The target is 50S ribosomal protein L13 from the Parcubacteria group.

Target sequence: MEPAHITIDATGKSMGRLATQVVRVLLGKHTPEYKRNLQQVCPLVSIEHIDAVRFTGKKLSQKVYRYHTGYMGHLKEIKVKALFAAKPSAVFMHTIRGMLPKNNQRDKLLKNIIFT

Starting nanobody, numbered sequentially along its chain: EVQLVESGGGVVQPGGSLRLSCAASGFTVSTRDMYWYRQAAGIERELIASITSDGRIYYVDSVKGRFTISRDNSENTMYLQMNSLRAEDTGLYYCASATDERFFGIRERIAYWGQGTLVTVSS

A model of the two together, with the target as the first chain:
Amino acid sequence: MEPAHITIDATGKSMGRLATQVVRVLLGKHTPEYKRNLQQVCPLVSIEHIDAVRFTGKKLSQKVYRYHTGYMGHLKEIKVKALFAAKPSAVFMHTIRGMLPKNNQRDKLLKNIIFT
Amino acid sequence: EVQLVESGGGVVQPGGSLRLSCAASGFTVSTRDMYWYRQAAGIERELIASITSDGRIYYVDSVKGRFTISRDNSENTMYLQMNSLRAEDTGLYYCASATDERFFGIRERIAYWGQGTLVTVSS
């Protein structure tokens, strides 16, 4: 089965709208009809111009991400606004990970996103 | 360090053939998803072909049946065989690889690009 390859231009889209669009594509909801069996290969999604995505809203400006550093396991925080300024693709990936079903397929689906 | 070097571009008449090469270093071509893009003057770069690490191949409709993507692990090189070339195939051809990066614990896949090789179909 040949995988679909879908290109989405992020320019001028809000982070949330872009994430919703990509989730629909990854889960196969973008096709006229869902494939009925699990043999379907997830589409490859190329995102162009992620640096031109709009990231607005005071909730997102105040939000922090929390993570552990690998070596010592210390808890670290980063403000989402600062992360977005440095690497918008990372904010997008965090956002879309939260929108996907929490199962063993999520990480596989996320691997089908590439920033071009 | 990942590096991609395209070669094989040139001037060819309509109906002719060219084979492009994308020599890779810093990784093995069979371990990553790889891509061919082209850019005609005045427009944005477009995806034309891809091959996944597990060997699944995609072509855009305008080149399907005329172009063939392949790779050779012994040469660590991806190829694009272009047949039945047309004037609209003129442009700068890039190869790209998908590279995993981590930033603050967040994994993402980023395209790394070669410098391109020019194909001119004169007519």

Every structure and binding outcome here is computed, and none has been measured.

What happens when the binder takes F104L and E108T together in CDR3? The pair is expected to enhance affinity, and this design becomes the template for further swaps. Leu104 keeps phenylalanine's contacts with target Tyr67 and Ile78. Thr108 gives up glutamate's salt bridge to target Lys87 and hydrogen bonds to Ser89 and the Ala90 backbone, and rests against Ser89, Ala90, Met93 and Phe115. That largely nonpolar patch may prefer an uncharged partner, though this design cannot separate the swaps.

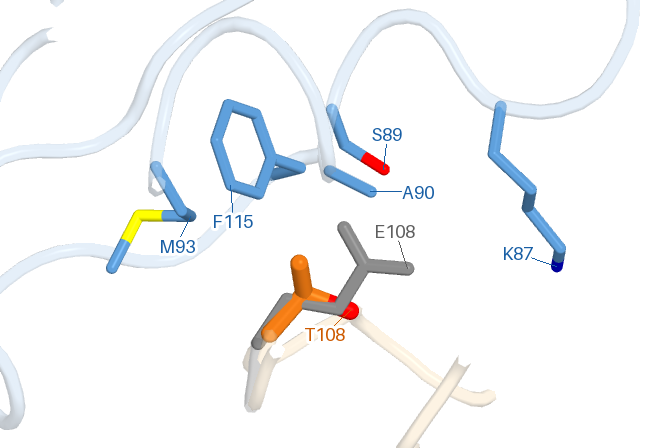
E108T, with the old side chain gray, the new one orange, and target Lys87, Ser89, Ala90, Met93 and Phe115 blue. Here and below, any dashes link polar atoms that lie close in one sampled model; a bond that most other predictions lack is treated as absent in the text.

What about T108E, which restores the glutamate but keeps Leu104? It comes out far behind in the prediction. Threonine's packing on target Ser89, Ala90, Met93 and Phe115 gives way to a complex with no reliable arrangement. Threonine therefore matters in this background, perhaps because partly burying a charge costs more than a salt bridge repays.

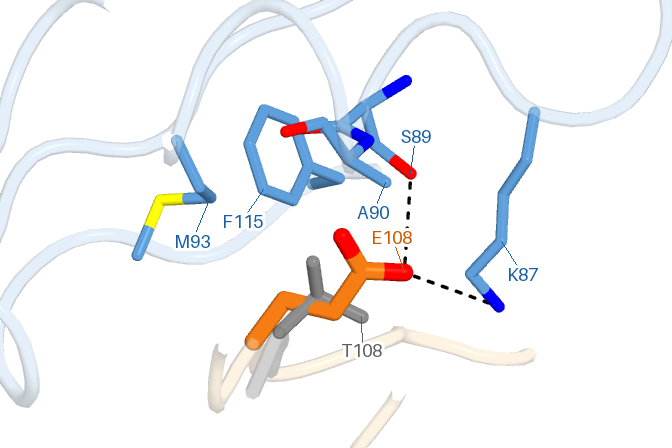
T108E beside target Lys87, Ser89, Met93 and Phe115.

How does R56M in CDR2 fare? It is expected to reduce affinity. Arg56 lies against target Pro3 and Val41, whereas methionine finds no lasting partner. Other contacts shift too, with binder Tyr35 leaving target His5, so arginine may help seat this side of the nanobody.

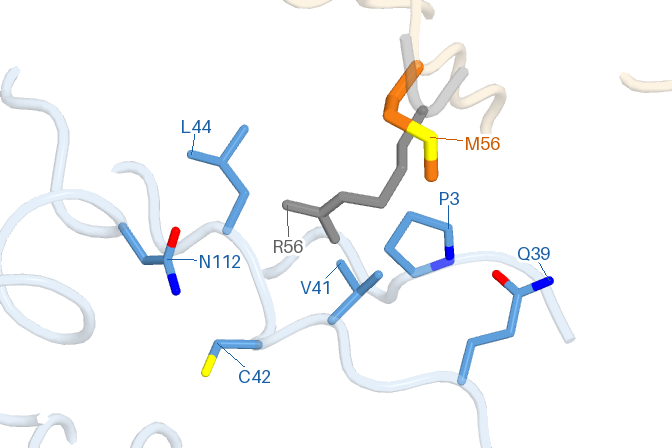
R56M near target Pro3, Val41 and Cys42.

What does I106L do in CDR3? Predicted affinity falls sharply. Ile106 touches target Ala90 and His94, but with leucine the binder cannot be placed with confidence. The two residues are the same size, which suggests that the position of the branch matters.

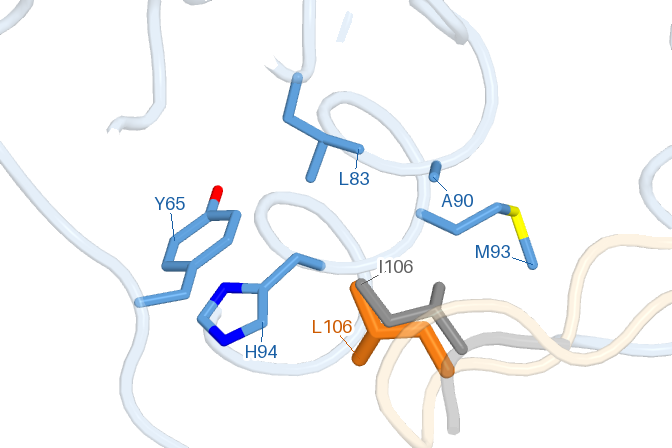
I106L among target Tyr65, Ala90, Met93 and His94.

And A111T, further along CDR3? This design lands well behind the template in the prediction. Ala111 makes a backbone-to-backbone hydrogen bond with target Phe115 and touches Thr116. Threonine yields no dependable complex, possibly because its branched side chain crowds the closely paired backbones.

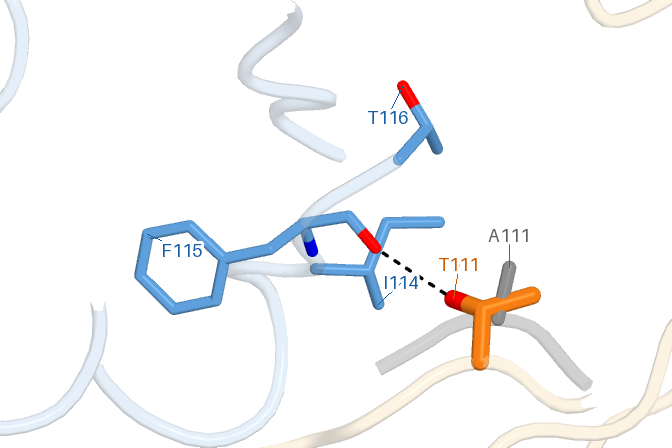
A111T beside target Ile114, Phe115 and Thr116.

How does a nonpolar swap there, A111I, compare? It too is expected to reduce affinity greatly. Alanine's fit against target Phe115 and Thr116 is again replaced by an uncertain docking. With polar and nonpolar replacements faring alike, bulk or branching is the likelier problem.

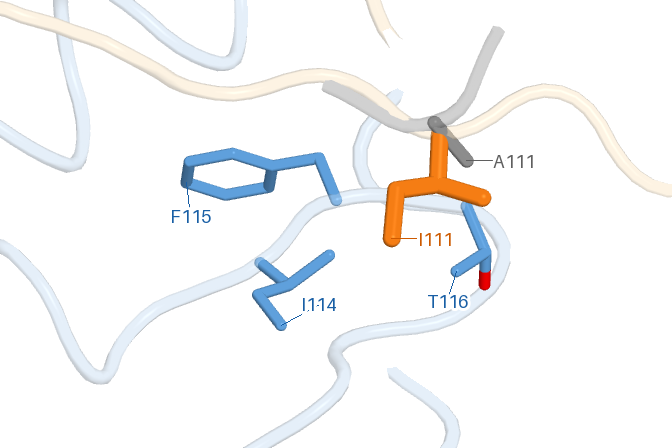
A111I beside target Ile114, Phe115 and Thr116.

What follows from Y58T in CDR2? The prediction puts it far behind. Tyr58 lies against target His5, and the threonine design has no settled placement. A short side chain probably cannot supply the broad surface that tyrosine offers the histidine.

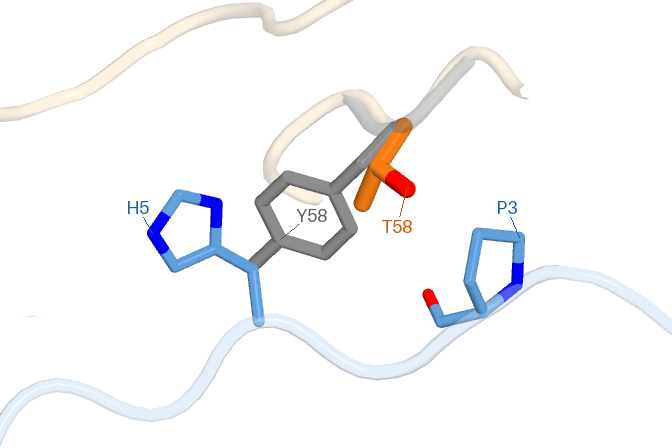
Y58T laid onto the template's pose, with target Pro3 and His5.

Where does R109V in CDR3 leave the binder? Its modelled affinity is much lower. Arg109 hydrogen-bonds to the backbone of target Lys111, leans on Ile114 and pairs its own backbone with Phe115. Valine, which gives no trustworthy complex, lacks both the reach and the side-chain hydrogen bond donors, and either could matter.

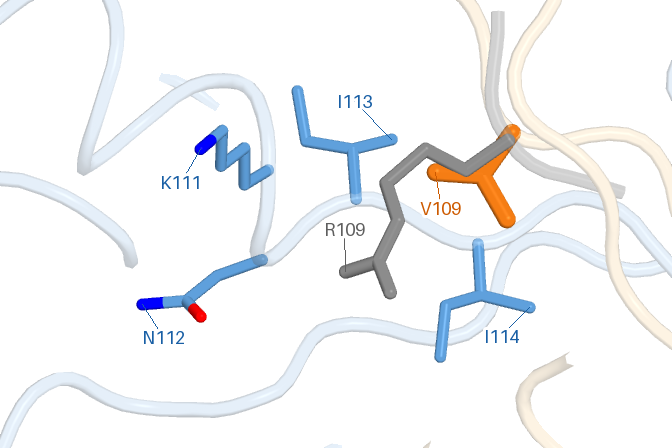
R109V near target Lys111, Asn112, Ile113 and Ile114.

What if Y58L and I106G arrive together? They come out far behind in the prediction. The swaps remove the ring that meets target His5 and the side chain that meets Ala90 and His94, and no clear binding mode remains. Glycine may also loosen CDR3, but neither swap can be singled out.

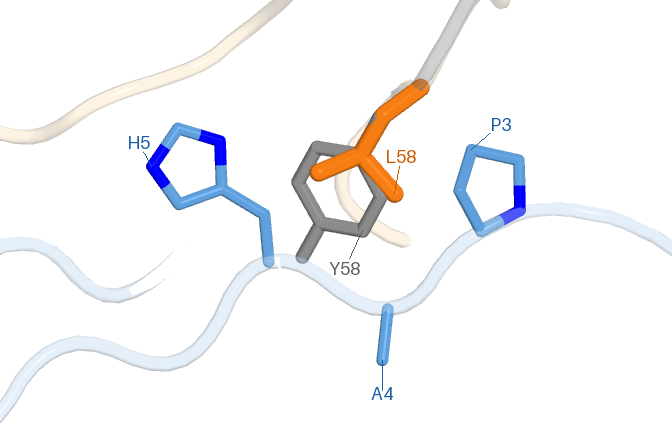
Y58L laid onto the template's pose, with target Pro3, Ala4 and His5.

How does R56L play out? A large loss of affinity is predicted. Like methionine, leucine keeps no stable contact where arginine met target Pro3 and Val41. Target His5 also loses its contact with binder Tyr35 and its hydrogen bond from binder Ser50, despite new packing on target Ile114 and Thr116. Hydrophobic bulk alone seems a poor substitute for arginine.

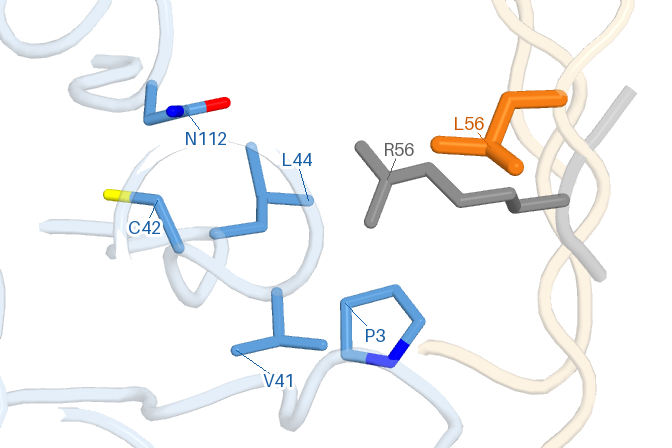
R56L near target Pro3, Val41 and Cys42.

What comes of pairing S50R in CDR2 with I106L? The combination is expected to reduce affinity steeply. It replaces the serine that hydrogen-bonds to target His5 and the isoleucine against Ala90 and His94, leaving the binder's position unresolved. I106L already does this alone, so the effect of Arg50 is unknown.

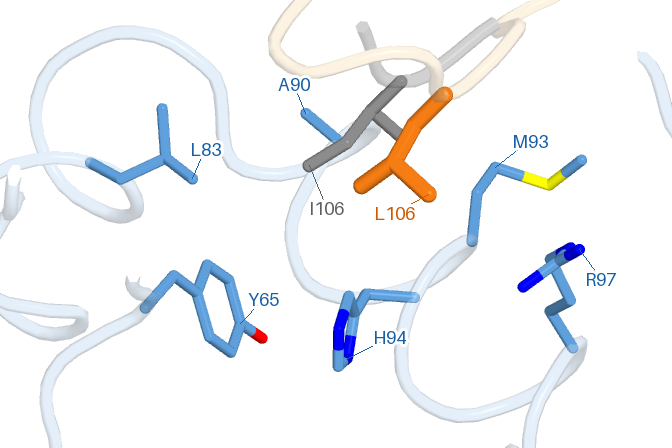
I106L among target Tyr65, Ala90, His94 and Arg97.

What does T108M bring? It comes out ahead in the prediction and becomes the template. Met108 keeps threonine's contacts with target Ser89, Ala90 and Phe115 and trades Met93 for Lys87, while binder Ile106 loses touch with target His94. A flexible, uncharged chain may follow this surface better, although the contacts alone do not settle why.

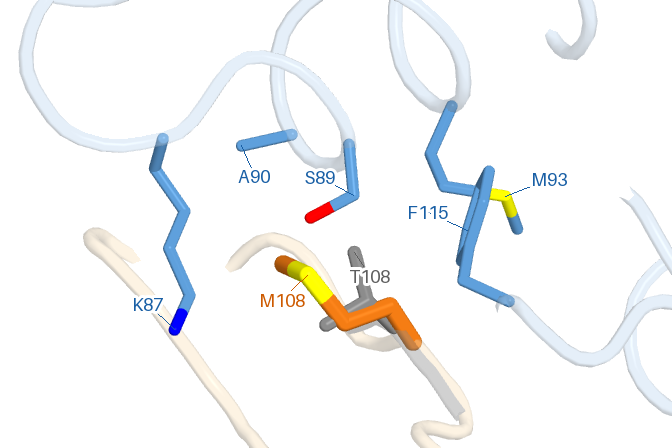
T108M beside target Lys87, Ser89, Ala90 and Phe115.

How do T52L in CDR2 and M108E fare on this template? Together they trail it by a wide margin in the prediction. Thr52 touches target Leu44 and binder Met108 covers the patch around target Phe115, but the new design has no convincing fit. Glutamate is a plausible cause given T108E, though Leu52 may contribute.

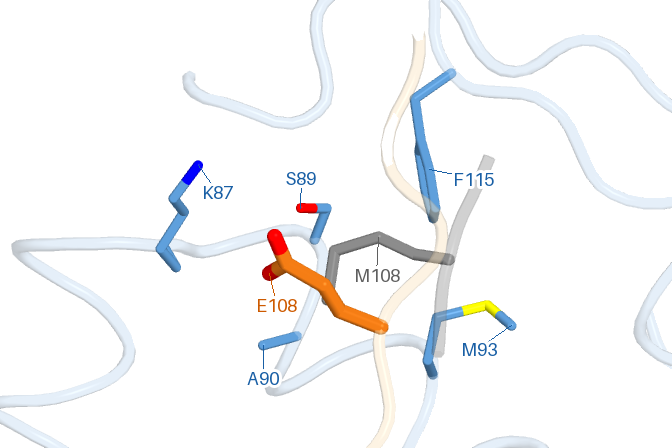
M108E beside target Lys87, Ser89, Ala90 and Phe115.

What does A111T do with Met108 in place? Once more, it is expected to reduce affinity substantially. Alanine still pairs with the backbone of target Phe115 and touches Thr116, while threonine leaves the docking in doubt. The apparent shortage of room holds in both templates.

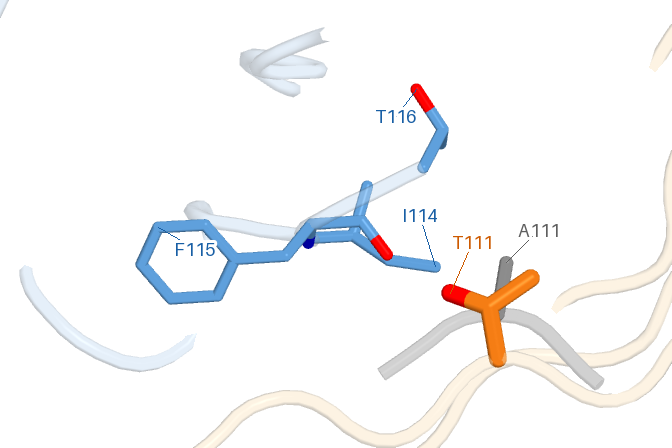
A111T laid onto the template's pose, with target Ile114, Phe115 and Thr116.

What about two histidines, Y58H and R109H? Computed affinity drops a long way. Tyrosine's contact with target His5 and arginine's with Lys111, Ile114 and Phe115 give way to an ill-defined complex. Histidine offers a smaller ring than one and less reach than the other, but the effects cannot be separated.

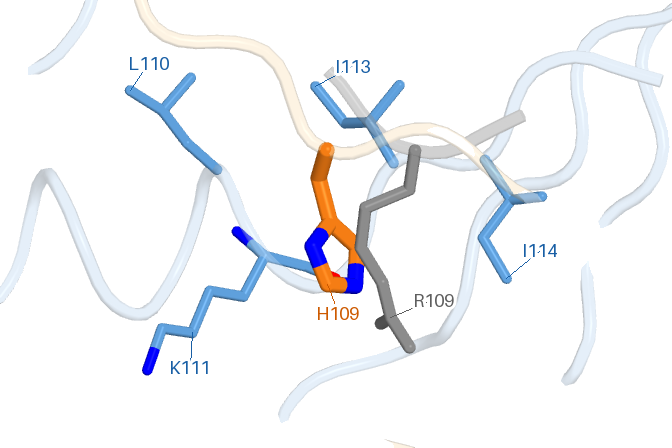
R109H near target Leu110, Lys111, Ile113 and Ile114.

How does the binder respond to F103I in CDR3? This design comes out far behind in the prediction. Phe103 rests on target Leu83 and Lys87, and with isoleucine no reliable complex emerges. A shorter, branched side chain may be unable to span that surface as the flat ring does.

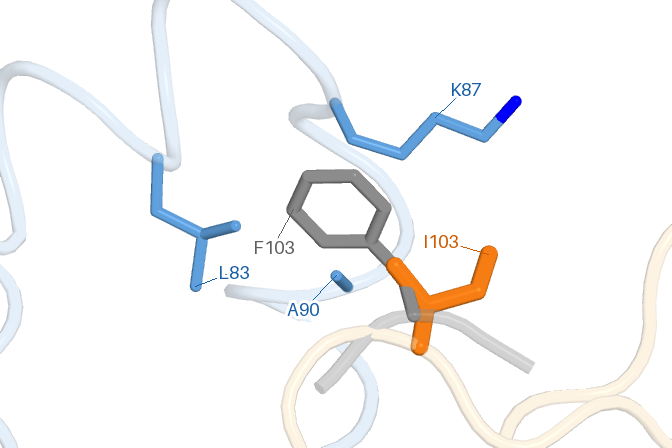
F103I near target Leu83, Lys87 and Ala90.

What happens with Y35L in CDR1? It is expected to enhance affinity and is carried forward. Tyr35 presses on target His5 and Ile114, whereas leucine only grazes His5 and Thr116. Elsewhere, binder Asp33 now meets target Leu44, binder Tyr37 meets Thr116, and binder Arg56 hydrogen-bonds to the Cys42 backbone. Binder Glu44 also no longer sits close to the like-charged target Glu48. The smaller side chain may let the surrounding surfaces settle together.

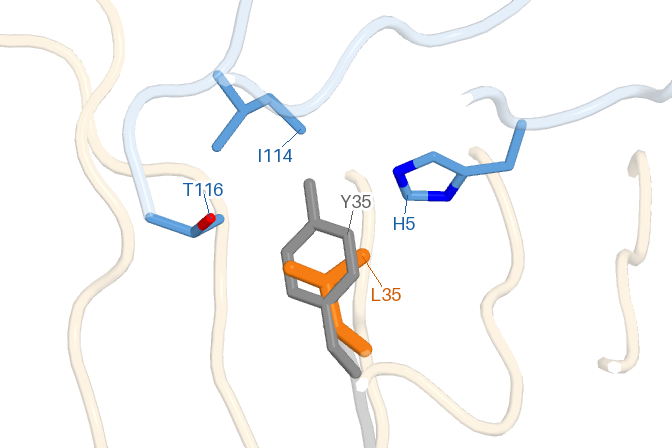
Y35L near target His5, Ile114 and Thr116.

The best design of the series carries Y35L, F104L and E108M. It comes out far ahead of the starting nanobody in the prediction, and its interface is modelled with confidence.

Final sequence: EVQLVESGGGVVQPGGSLRLSCAASGFTVSTRDMLWYRQAAGIERELIASITSDGRIYYVDSVKGRFTISRDNSENTMYLQMNSLRAEDTGLYYCASATDERFLGIRMRIAYWGQGTLVTVSS

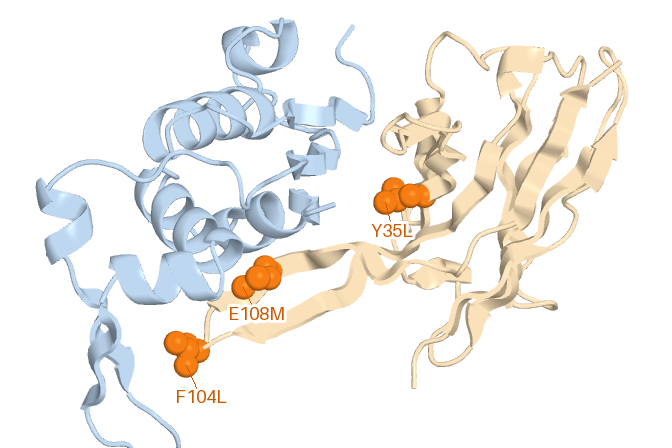
The whole final complex, with the target pale blue, the binder pale orange, and binder Leu35, Leu104 and Met108 as orange spheres.

For this target, the predictions favor a CDR3 that pairs its backbone with the strand at target Phe115, using a long arginine at binder position 109 and a small alanine at 111. Beside it, they favor an uncharged residue at 108, with methionine ahead of threonine, along with the ring of Phe103 on target Leu83 and Lys87, and binder Ile106 on target Ala90. Leucine serves at 104, though it is never tested alone. In CDR2, they favor Arg56 reaching target Val41 and Cys42, and binder Tyr58 covering target His5, while position 35 in CDR1 does better with leucine than tyrosine. The changes they disfavor are glutamate at 108, branched side chains at 111, short ones at 58 or 109, purely hydrophobic ones at 56, isoleucine at 103 and even the same-sized leucine at 106.